# Nanobody substitutions against a Micrococcaceae FtsK gamma domain-containing protein

The target was an FtsK gamma domain-containing protein from Micrococcaceae.

Target sequence: MLSDEDRDLLLQATELVVTTQFGSTPMLQRKLDLSYAQAERIMQVLESHQVVGSAQEPRPREVMVSVDRLASVLDRLKGEGGAP

Starting nanobody, numbered sequentially rather than by an antibody scheme: EVQLLESGGGEVQPGGSLRLSCAASGFYIEYWPVSWYRQAPGKQREWVSTIRTNGSTYYAESVKGRFTISRDNAKNTLYLQMSSLRAEDTAVYYCAKGIGLTRRSLGNESGYDYWGQGTLVTVKP

In silico complex, binder last:
């Protein structure tokens, strides 16, 4: 079960990667003030929700959601909560 | 592009009220901590109030009971309702977007990555 804080981070990360179209773990670290491990854990959750593709280090992950679908994806993730 | 635009400032008599607005674009205000700061002439910018993503509100001791922070997620707008205004409230007021979860240091400016240009509030002597 995700805490409210973890859910907030998931939604924030979704907005960042979709608006920038840049699936970068270091970018999430800077923008969310996270450790690498925390940011990578969030990226793995985003992958499970098909927001980003698989890890391709050192390259960024593919972003699977276009900017015009951002609002609908955020709404779904708010409702889905919980399971990685 | 992230932008924050403050409005609603003006002149007011002591004891008066004003409501400030901060229109946000480029991000959804619902999902980020957002704050009001103020800067009086010749002084450092100081933290006034924060609303966190979960809706919890926090205030500087100097404004508790007189100011109320709120937001309208549908309009993507942050508000500061100010009442019982005093001369020491005279300042340029700024809204600011937090970098992520608001950490325990609400007054730490390094926790905010975007700032508005400010709106002037003058409380007449």

All structures and changes in binding described here came from computation, not experiment.

## Tyr28 to Phe and Arg52 to Lys

In the binder's CDR1, Tyr28 lay against target Glu15, Leu70 and Leu74, with a backbone hydrogen bond to Glu15. Arg52 in CDR2 had no lasting contact.

The pair was predicted to make a tighter binder than the starting design, and this mutant became the template, the best design so far and the base for further substitutions. Phe28 kept the tyrosine's contacts, suggesting that the hydroxyl was dispensable. Lys52 stayed unengaged, while binder Ile99 gained contact with target Asp33. Neither substitution could be credited alone.

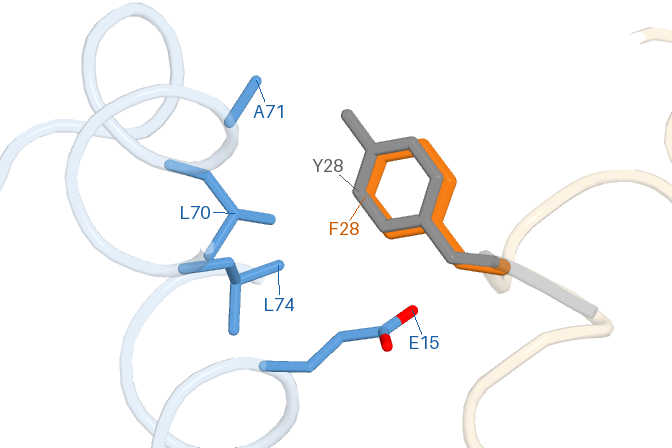
Tyr28 to Phe, with the old side chain in gray, the new one in orange, and target Glu15, Leu70, Ala71 and Leu74 in blue. The close-ups each come from a single predicted structure, whose polar contacts are dashed; some don't hold up in repeat predictions, and the text doesn't count them.

## Trp32 to Gln

Trp32 in CDR1 rested on target Gln12, Leu16 and Leu32 and hydrogen-bonded to Glu15.

Glutamine made predicted binding much weaker, and the template was kept. The mutant could not be placed reliably on the target. Glutamine can donate a hydrogen bond, but probably could not replace the broad indole surface over the leucines.

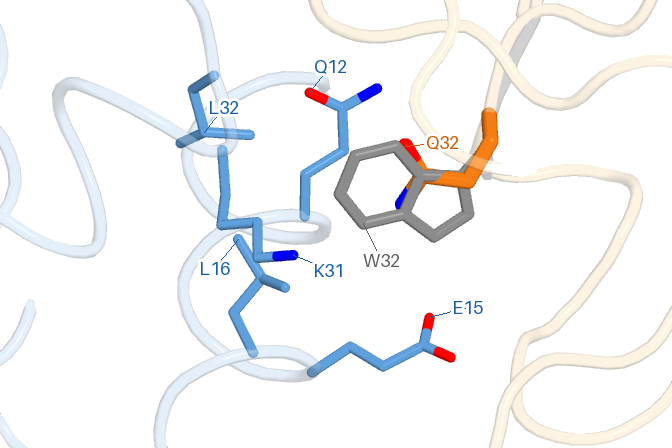
Trp32 to Gln, overlaid on the template's pose, with target Gln12, Glu15, Leu16, Lys31 and Leu32.

## Pro33 to Thr and Ile99 to Asp

Pro33 in CDR1 grazed target Gln12, and Ile99 in CDR3 sat against target Lys31, Leu32 and Asp33.

The modelled interface was far less stable, and the pair was dropped. No dependable binding arrangement emerged. A carboxylate beside the target's Leu32 and acidic Asp33 was plausibly unfavorable, although the threonine may also have contributed.

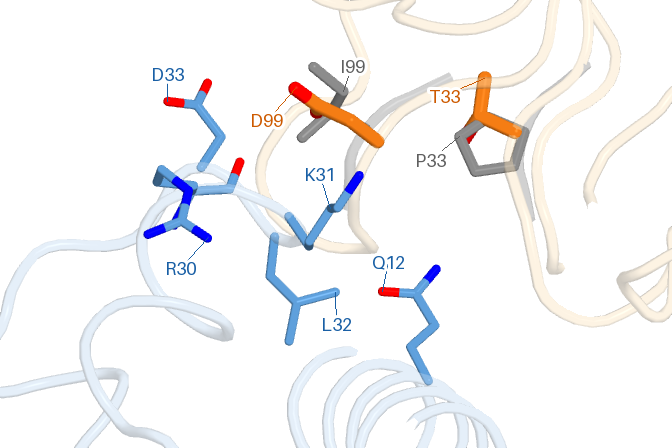
Ile99 to Asp and Pro33 to Thr, overlaid on the template's pose, with target Gln12, Arg30, Lys31, Leu32 and Asp33.

## Tyr31 to Met and Arg104 to Asn

Tyr31 in CDR1 contacted target Leu11 and Leu74 and made a backbone hydrogen bond to Gln12. Arg104 in CDR3 formed a salt bridge with target Asp33.

With the template as the baseline, the substitutions sharply lowered predicted affinity and were not kept. The mutant's position on the target was uncertain. Neutral asparagine cannot form the salt bridge, which may explain part of the loss.

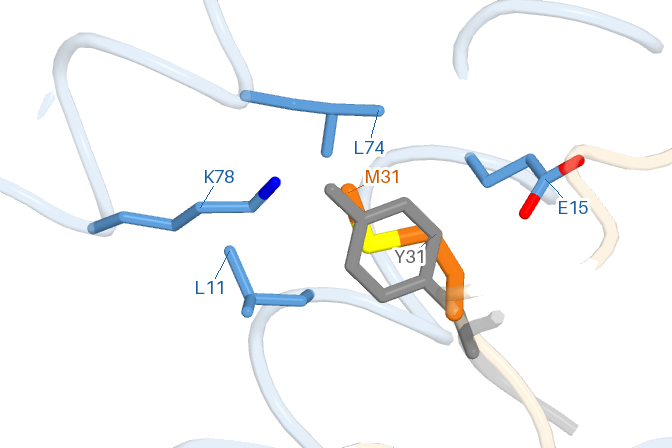
Tyr31 to Met, with target Leu11, Glu15, Leu74 and Lys78.

## Tyr114 to His

Tyr114, at the end of CDR3, lightly touched target Lys31.

Computed binding showed a loss relative to the template, so tyrosine stayed. His114 had no persistent contact. Binder Ile99 also lost its contacts with target Leu32 and Asp33, and binder Gly100 its backbone hydrogen bond to target Gln12, suggesting that the tyrosine helped position the loop.

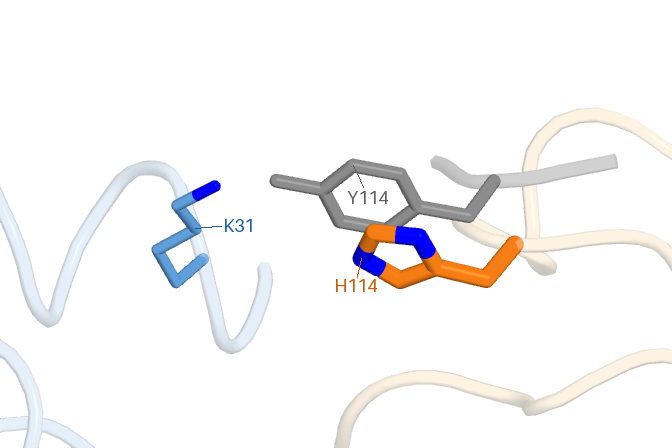
Tyr114 to His, with target Lys31.

## Phe28 to Arg, Trp32 to Glu and Tyr114 to Glu

Binder Phe28 and Trp32 both hydrogen-bonded to target Glu15 and between them covered its Gln12, Leu16, Leu32, Leu70 and Leu74. Binder Tyr114 skimmed target Lys31.

The predicted outcome was a large loss of affinity, leaving the template unchanged. No reliable complex was obtained. Charged side chains probably suited the leucine-rich surface poorly, and removing Trp32 had already been costly on its own.

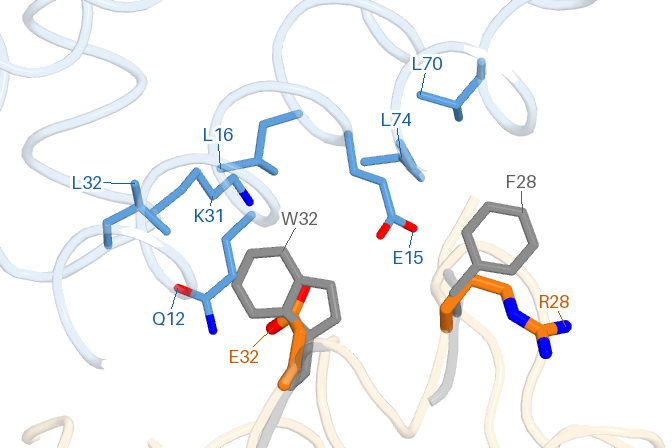
Trp32 to Glu and Phe28 to Arg, overlaid on the template's pose, with target Gln12, Glu15, Leu16, Lys31, Leu32, Leu70 and Leu74.

## Phe28 to Thr, Tyr31 to Ile and Leu101 to Thr

In CDR1, Phe28 lay on target Glu15, Leu70 and Leu74, and Tyr31 on target Leu11 and Leu74. Leu101 in CDR3 contacted target Glu5 and Leu9.

Together the substitutions were expected to give a tighter binder, and the mutant became the template. Positions 28 and 31 kept their backbone hydrogen bonds. Thr28 added a hydrogen bond to target Glu15, Ile31 met that glutamate as well as Leu11 and Leu74, and Thr101 settled against target Asp8. A closer fit around Glu15 may have outweighed the lost contacts, which included binder Ile99 with target Asp33 and the Gly100 backbone bond to target Gln12.

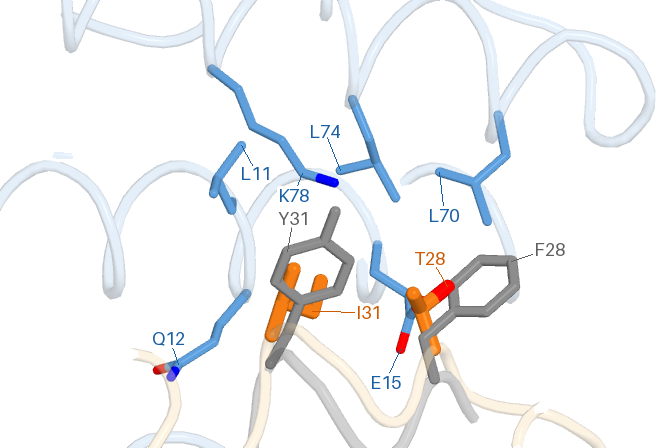
Tyr31 to Ile and Phe28 to Thr, with target Leu11, Gln12, Glu15, Leu70, Leu74 and Lys78.

## Glu30 to Trp, Gly100 to Thr and Tyr114 to Ala

Glu30 in CDR1 formed a salt bridge with target Lys78. In CDR3, Gly100 brushed target Gln12, and Tyr114 now hydrogen-bonded to target Lys31.

These substitutions made computed binding much weaker and were discarded. The bound orientation was unresolved. Losing the salt bridge, losing the hydrogen bond or crowding the glycine's position could each have mattered.

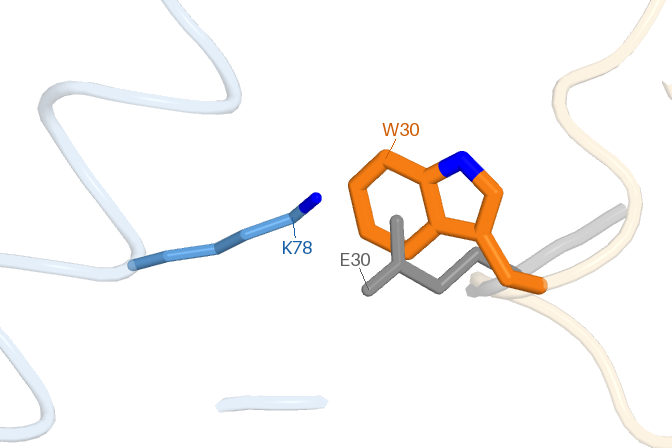
Glu30 to Trp, overlaid on the template's pose, with target Lys78.

## Phe27 to Ser, Thr102 to Val and Arg104 to Trp

Phe27 in CDR1 just reached target Glu15. In CDR3, Thr102 had no regular partner, while Arg104 paired with target Asp33.

The interface was modelled as less stable, and the template stood. Ser27 hydrogen-bonded to target Glu15 and Val102 grazed target Asp33, but Trp104 held no contact. The missing salt bridge may have cost more than the new contacts returned.

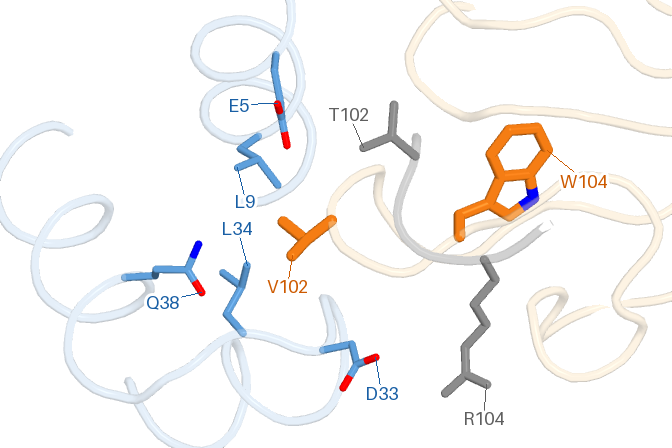
Thr102 to Val and Arg104 to Trp, with the template overlaid on the mutant's pose, beside target Glu5, Leu9, Asp33, Leu34 and Gln38.

## Leu106 to Ile

Leu106 in CDR3 made no sustained contact with the target.

Isoleucine kept predicted affinity near the template's baseline and was not adopted. It made no sustained contact either, as might be expected of a conservative exchange outside the interface.

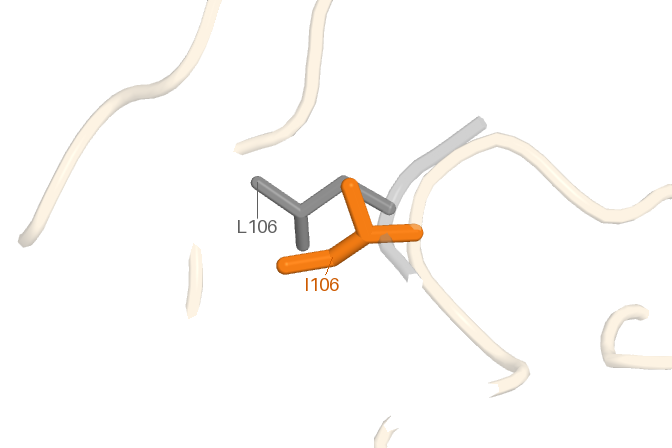
Leu106 to Ile, with no target residue near enough to draw.

## Phe27 to Tyr and Pro33 to Asp

Both CDR1 residues made only marginal contacts, Phe27 with target Glu15 and Pro33 with target Gln12.

The result for predicted binding was a loss relative to the template, which was retained. Tyr27 still brushed the glutamate, and the binder's new aspartate found no partner. These small differences did not explain the loss, though added negative charge near an acidic target helix might have played a part.

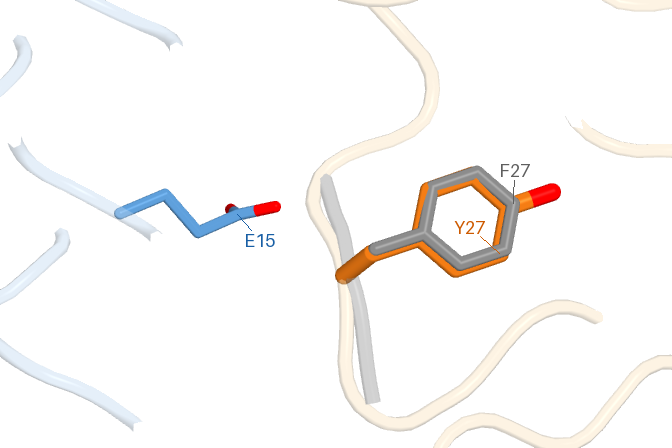
Phe27 to Tyr, with target Glu15.

## Trp32 to Val and Arg103 to Trp

Binder Trp32 covered target Gln12, Leu16 and Leu32 and hydrogen-bonded to Glu15. Arg103 in CDR3 lightly touched target Asp33 and Leu34.

The prediction was a steep loss of affinity, and neither substitution was kept. No trustworthy placement was found. Valine lacks both the reach and the hydrogen-bond donor of the indole, a likely cause, although the effect of Trp103 was not separated.

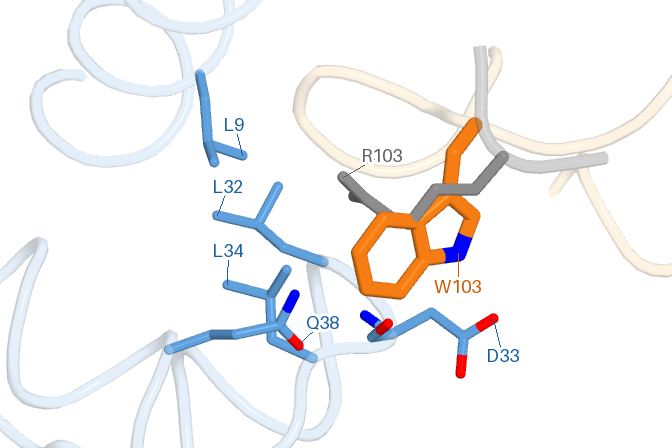
Arg103 to Trp, overlaid on the template's pose, with target Leu9, Leu32, Asp33, Leu34 and Gln38.

## Thr102 to Gly

Thr102 in CDR3 had no consistent partner on the target.

Glycine was predicted to leave the binder neither appreciably tighter nor looser, so the template kept threonine. Gly102 was equally unengaged, suggesting that this side chain contributed little.

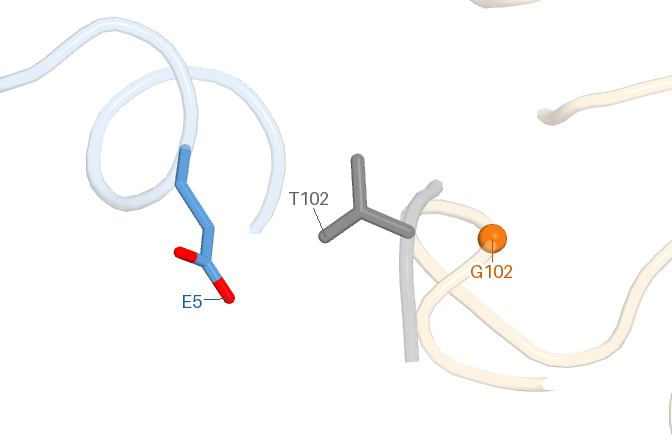
Thr102 to Gly, with target Glu5.

## Ile99 to Thr and Gly100 to Glu

In CDR3, Ile99 leaned on target Leu32, and Gly100 just reached target Gln12.

The pair made predicted binding far weaker and was set aside. The complex could not be modelled with confidence. Threonine offers the leucine less nonpolar surface, and glutamate adds bulk and charge where there had been no side chain, so either could have been responsible.

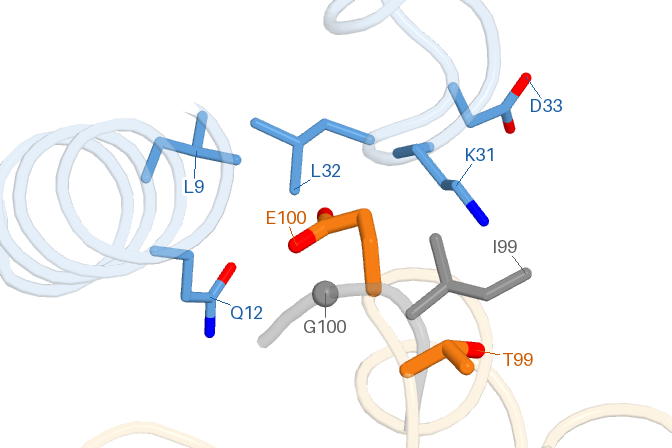
Gly100 to Glu and Ile99 to Thr, with target Leu9, Gln12, Lys31, Leu32 and Asp33.

## Pro33 to Ile

Pro33, next to Trp32 in CDR1, made glancing contact with target Gln12.

The computed interface was more stable after this substitution, and the mutant became the template. Ile33 had no lasting target contact, so the contacts did not explain the gain. A nonpolar, beta-branched residue may have supported the loop better than proline.

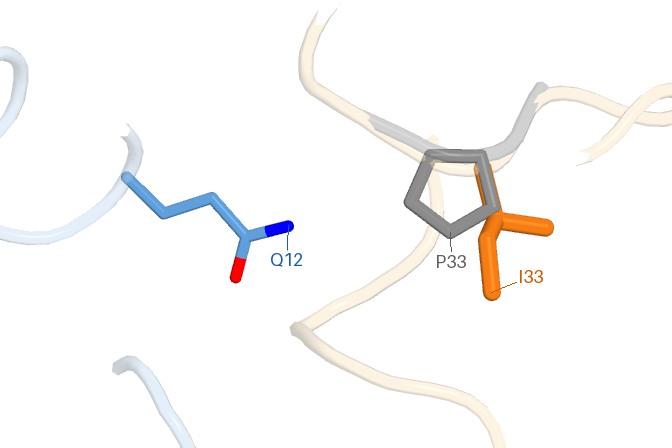
Pro33 to Ile, with target Gln12.

## Thr53 to Tyr and Thr101 to Ser

Thr53 in CDR2 sat against target Asp8 and hydrogen-bonded to it. Thr101 in CDR3 now only skimmed target Glu5, Asp8, Leu9 and Gln12.

Against the template, the pair greatly lowered predicted affinity and was rejected. Tyr53 lay on target Asp8 and Leu11 without the hydrogen bond, and Ser101 kept the light contacts except that with Asp8. Poorer engagement of this aspartate was a plausible cause.

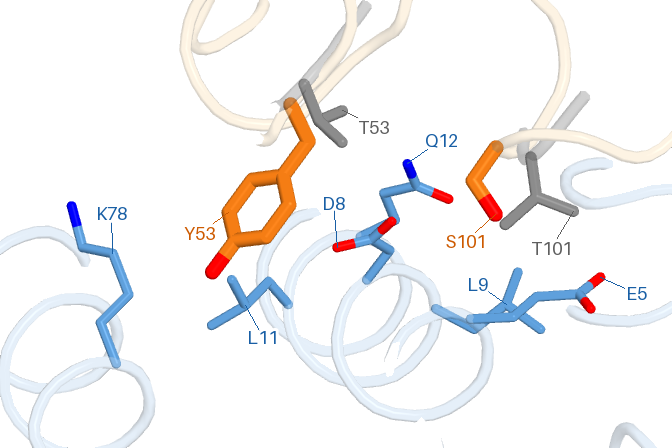
Thr101 to Ser and Thr53 to Tyr, with target Glu5, Asp8, Leu9, Leu11, Gln12 and Lys78.

## Glu109 to Pro

Glu109 in CDR3 had no stable contact with the target.

The predicted outcome was essentially no change in affinity, and glutamate was retained. Pro109 also stayed clear of the target, so neither charge nor backbone freedom seemed important here.

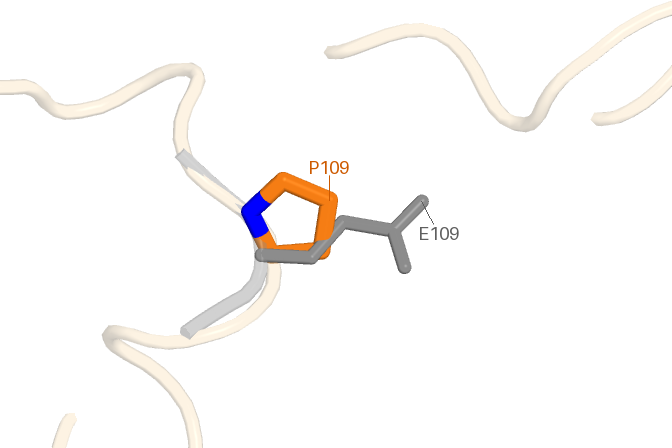
Glu109 to Pro, with no target residue close enough to show.

## Ile31 to Tyr

Ile31 in CDR1 fitted against target Leu11, Glu15 and Leu74, with a backbone hydrogen bond to Gln12. This substitution restored the starting residue.

Tyrosine was predicted to make a much looser binder, so isoleucine stayed. Tyr31 kept the backbone bond and the leucine contacts but lost the contact with target Glu15. This single change showed that Ile31 mattered in this template, probably because a compact, branched side chain fitted the site better than a long aromatic one.

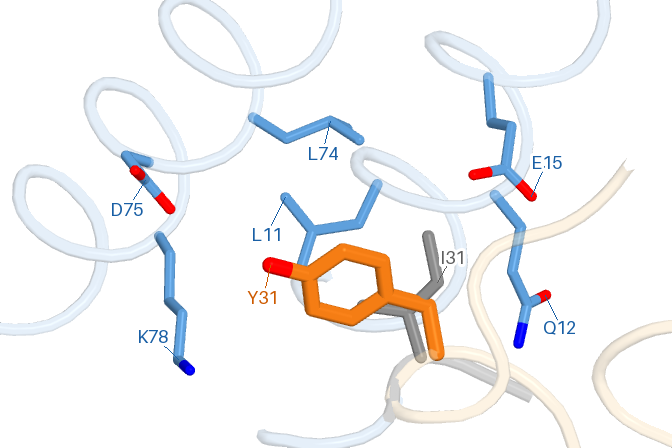
Ile31 to Tyr, with target Leu11, Gln12, Glu15, Leu74, Asp75 and Lys78.

## The final design and what the target favored

The best design carried Tyr28 to Thr (by way of Phe), Tyr31 to Ile, Pro33 to Ile, Arg52 to Lys and Leu101 to Thr. It was predicted to bind far better than the starting nanobody, with moderate confidence in the modelled interface.

Final sequence: EVQLLESGGGEVQPGGSLRLSCAASGFTIEIWIVSWYRQAPGKQREWVSTIKTNGSTYYAESVKGRFTISRDNAKNTLYLQMSSLRAEDTAVYYCAKGIGTTRRSLGNESGYDYWGQGTLVTVKP

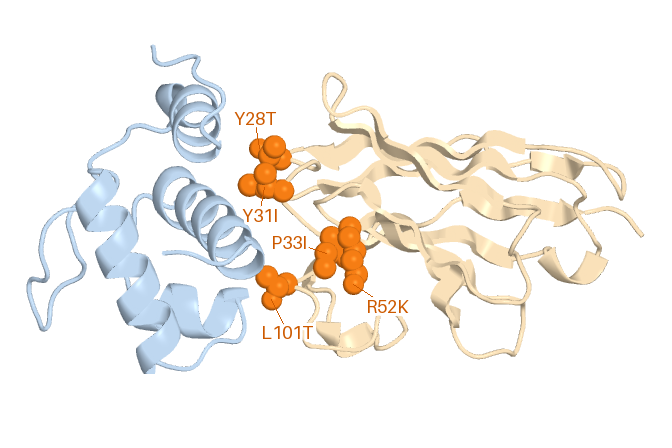
The final complex, with the target in pale blue, the binder in pale orange and side chains that differ from the start as orange spheres.

The predictions favored a CDR1 that combined nonpolar contact on the target's helical leucines with hydrogen bonds to its Gln12 and Glu15. Single substitutions gave the clearest support to the large indole of Trp32, the compact Ile31 and, apparently indirectly, Ile33.

Evidence for the other contacts came from combined substitutions and was less certain. It favored small hydroxyl-bearing residues at binder positions 28 and 53 for target Glu15 and Asp8, an acid at 30 for target Lys78, and a nonpolar side chain at 99 for target Leu32. Binder Arg103 and Arg104 both formed salt bridges with target Asp33 in the final model, with Arg103 also hydrogen-bonding to its backbone. Binder positions 102, 106 and 109 tolerated the single changes tried.

The predictions argued against replacing the binder's Trp32 or Tyr114 and against returning tyrosine to position 31. More tentatively, they disfavored removing Glu30 or Arg104, enlarging Thr53 or Gly100, and placing acidic side chains at binder positions 33 or 99.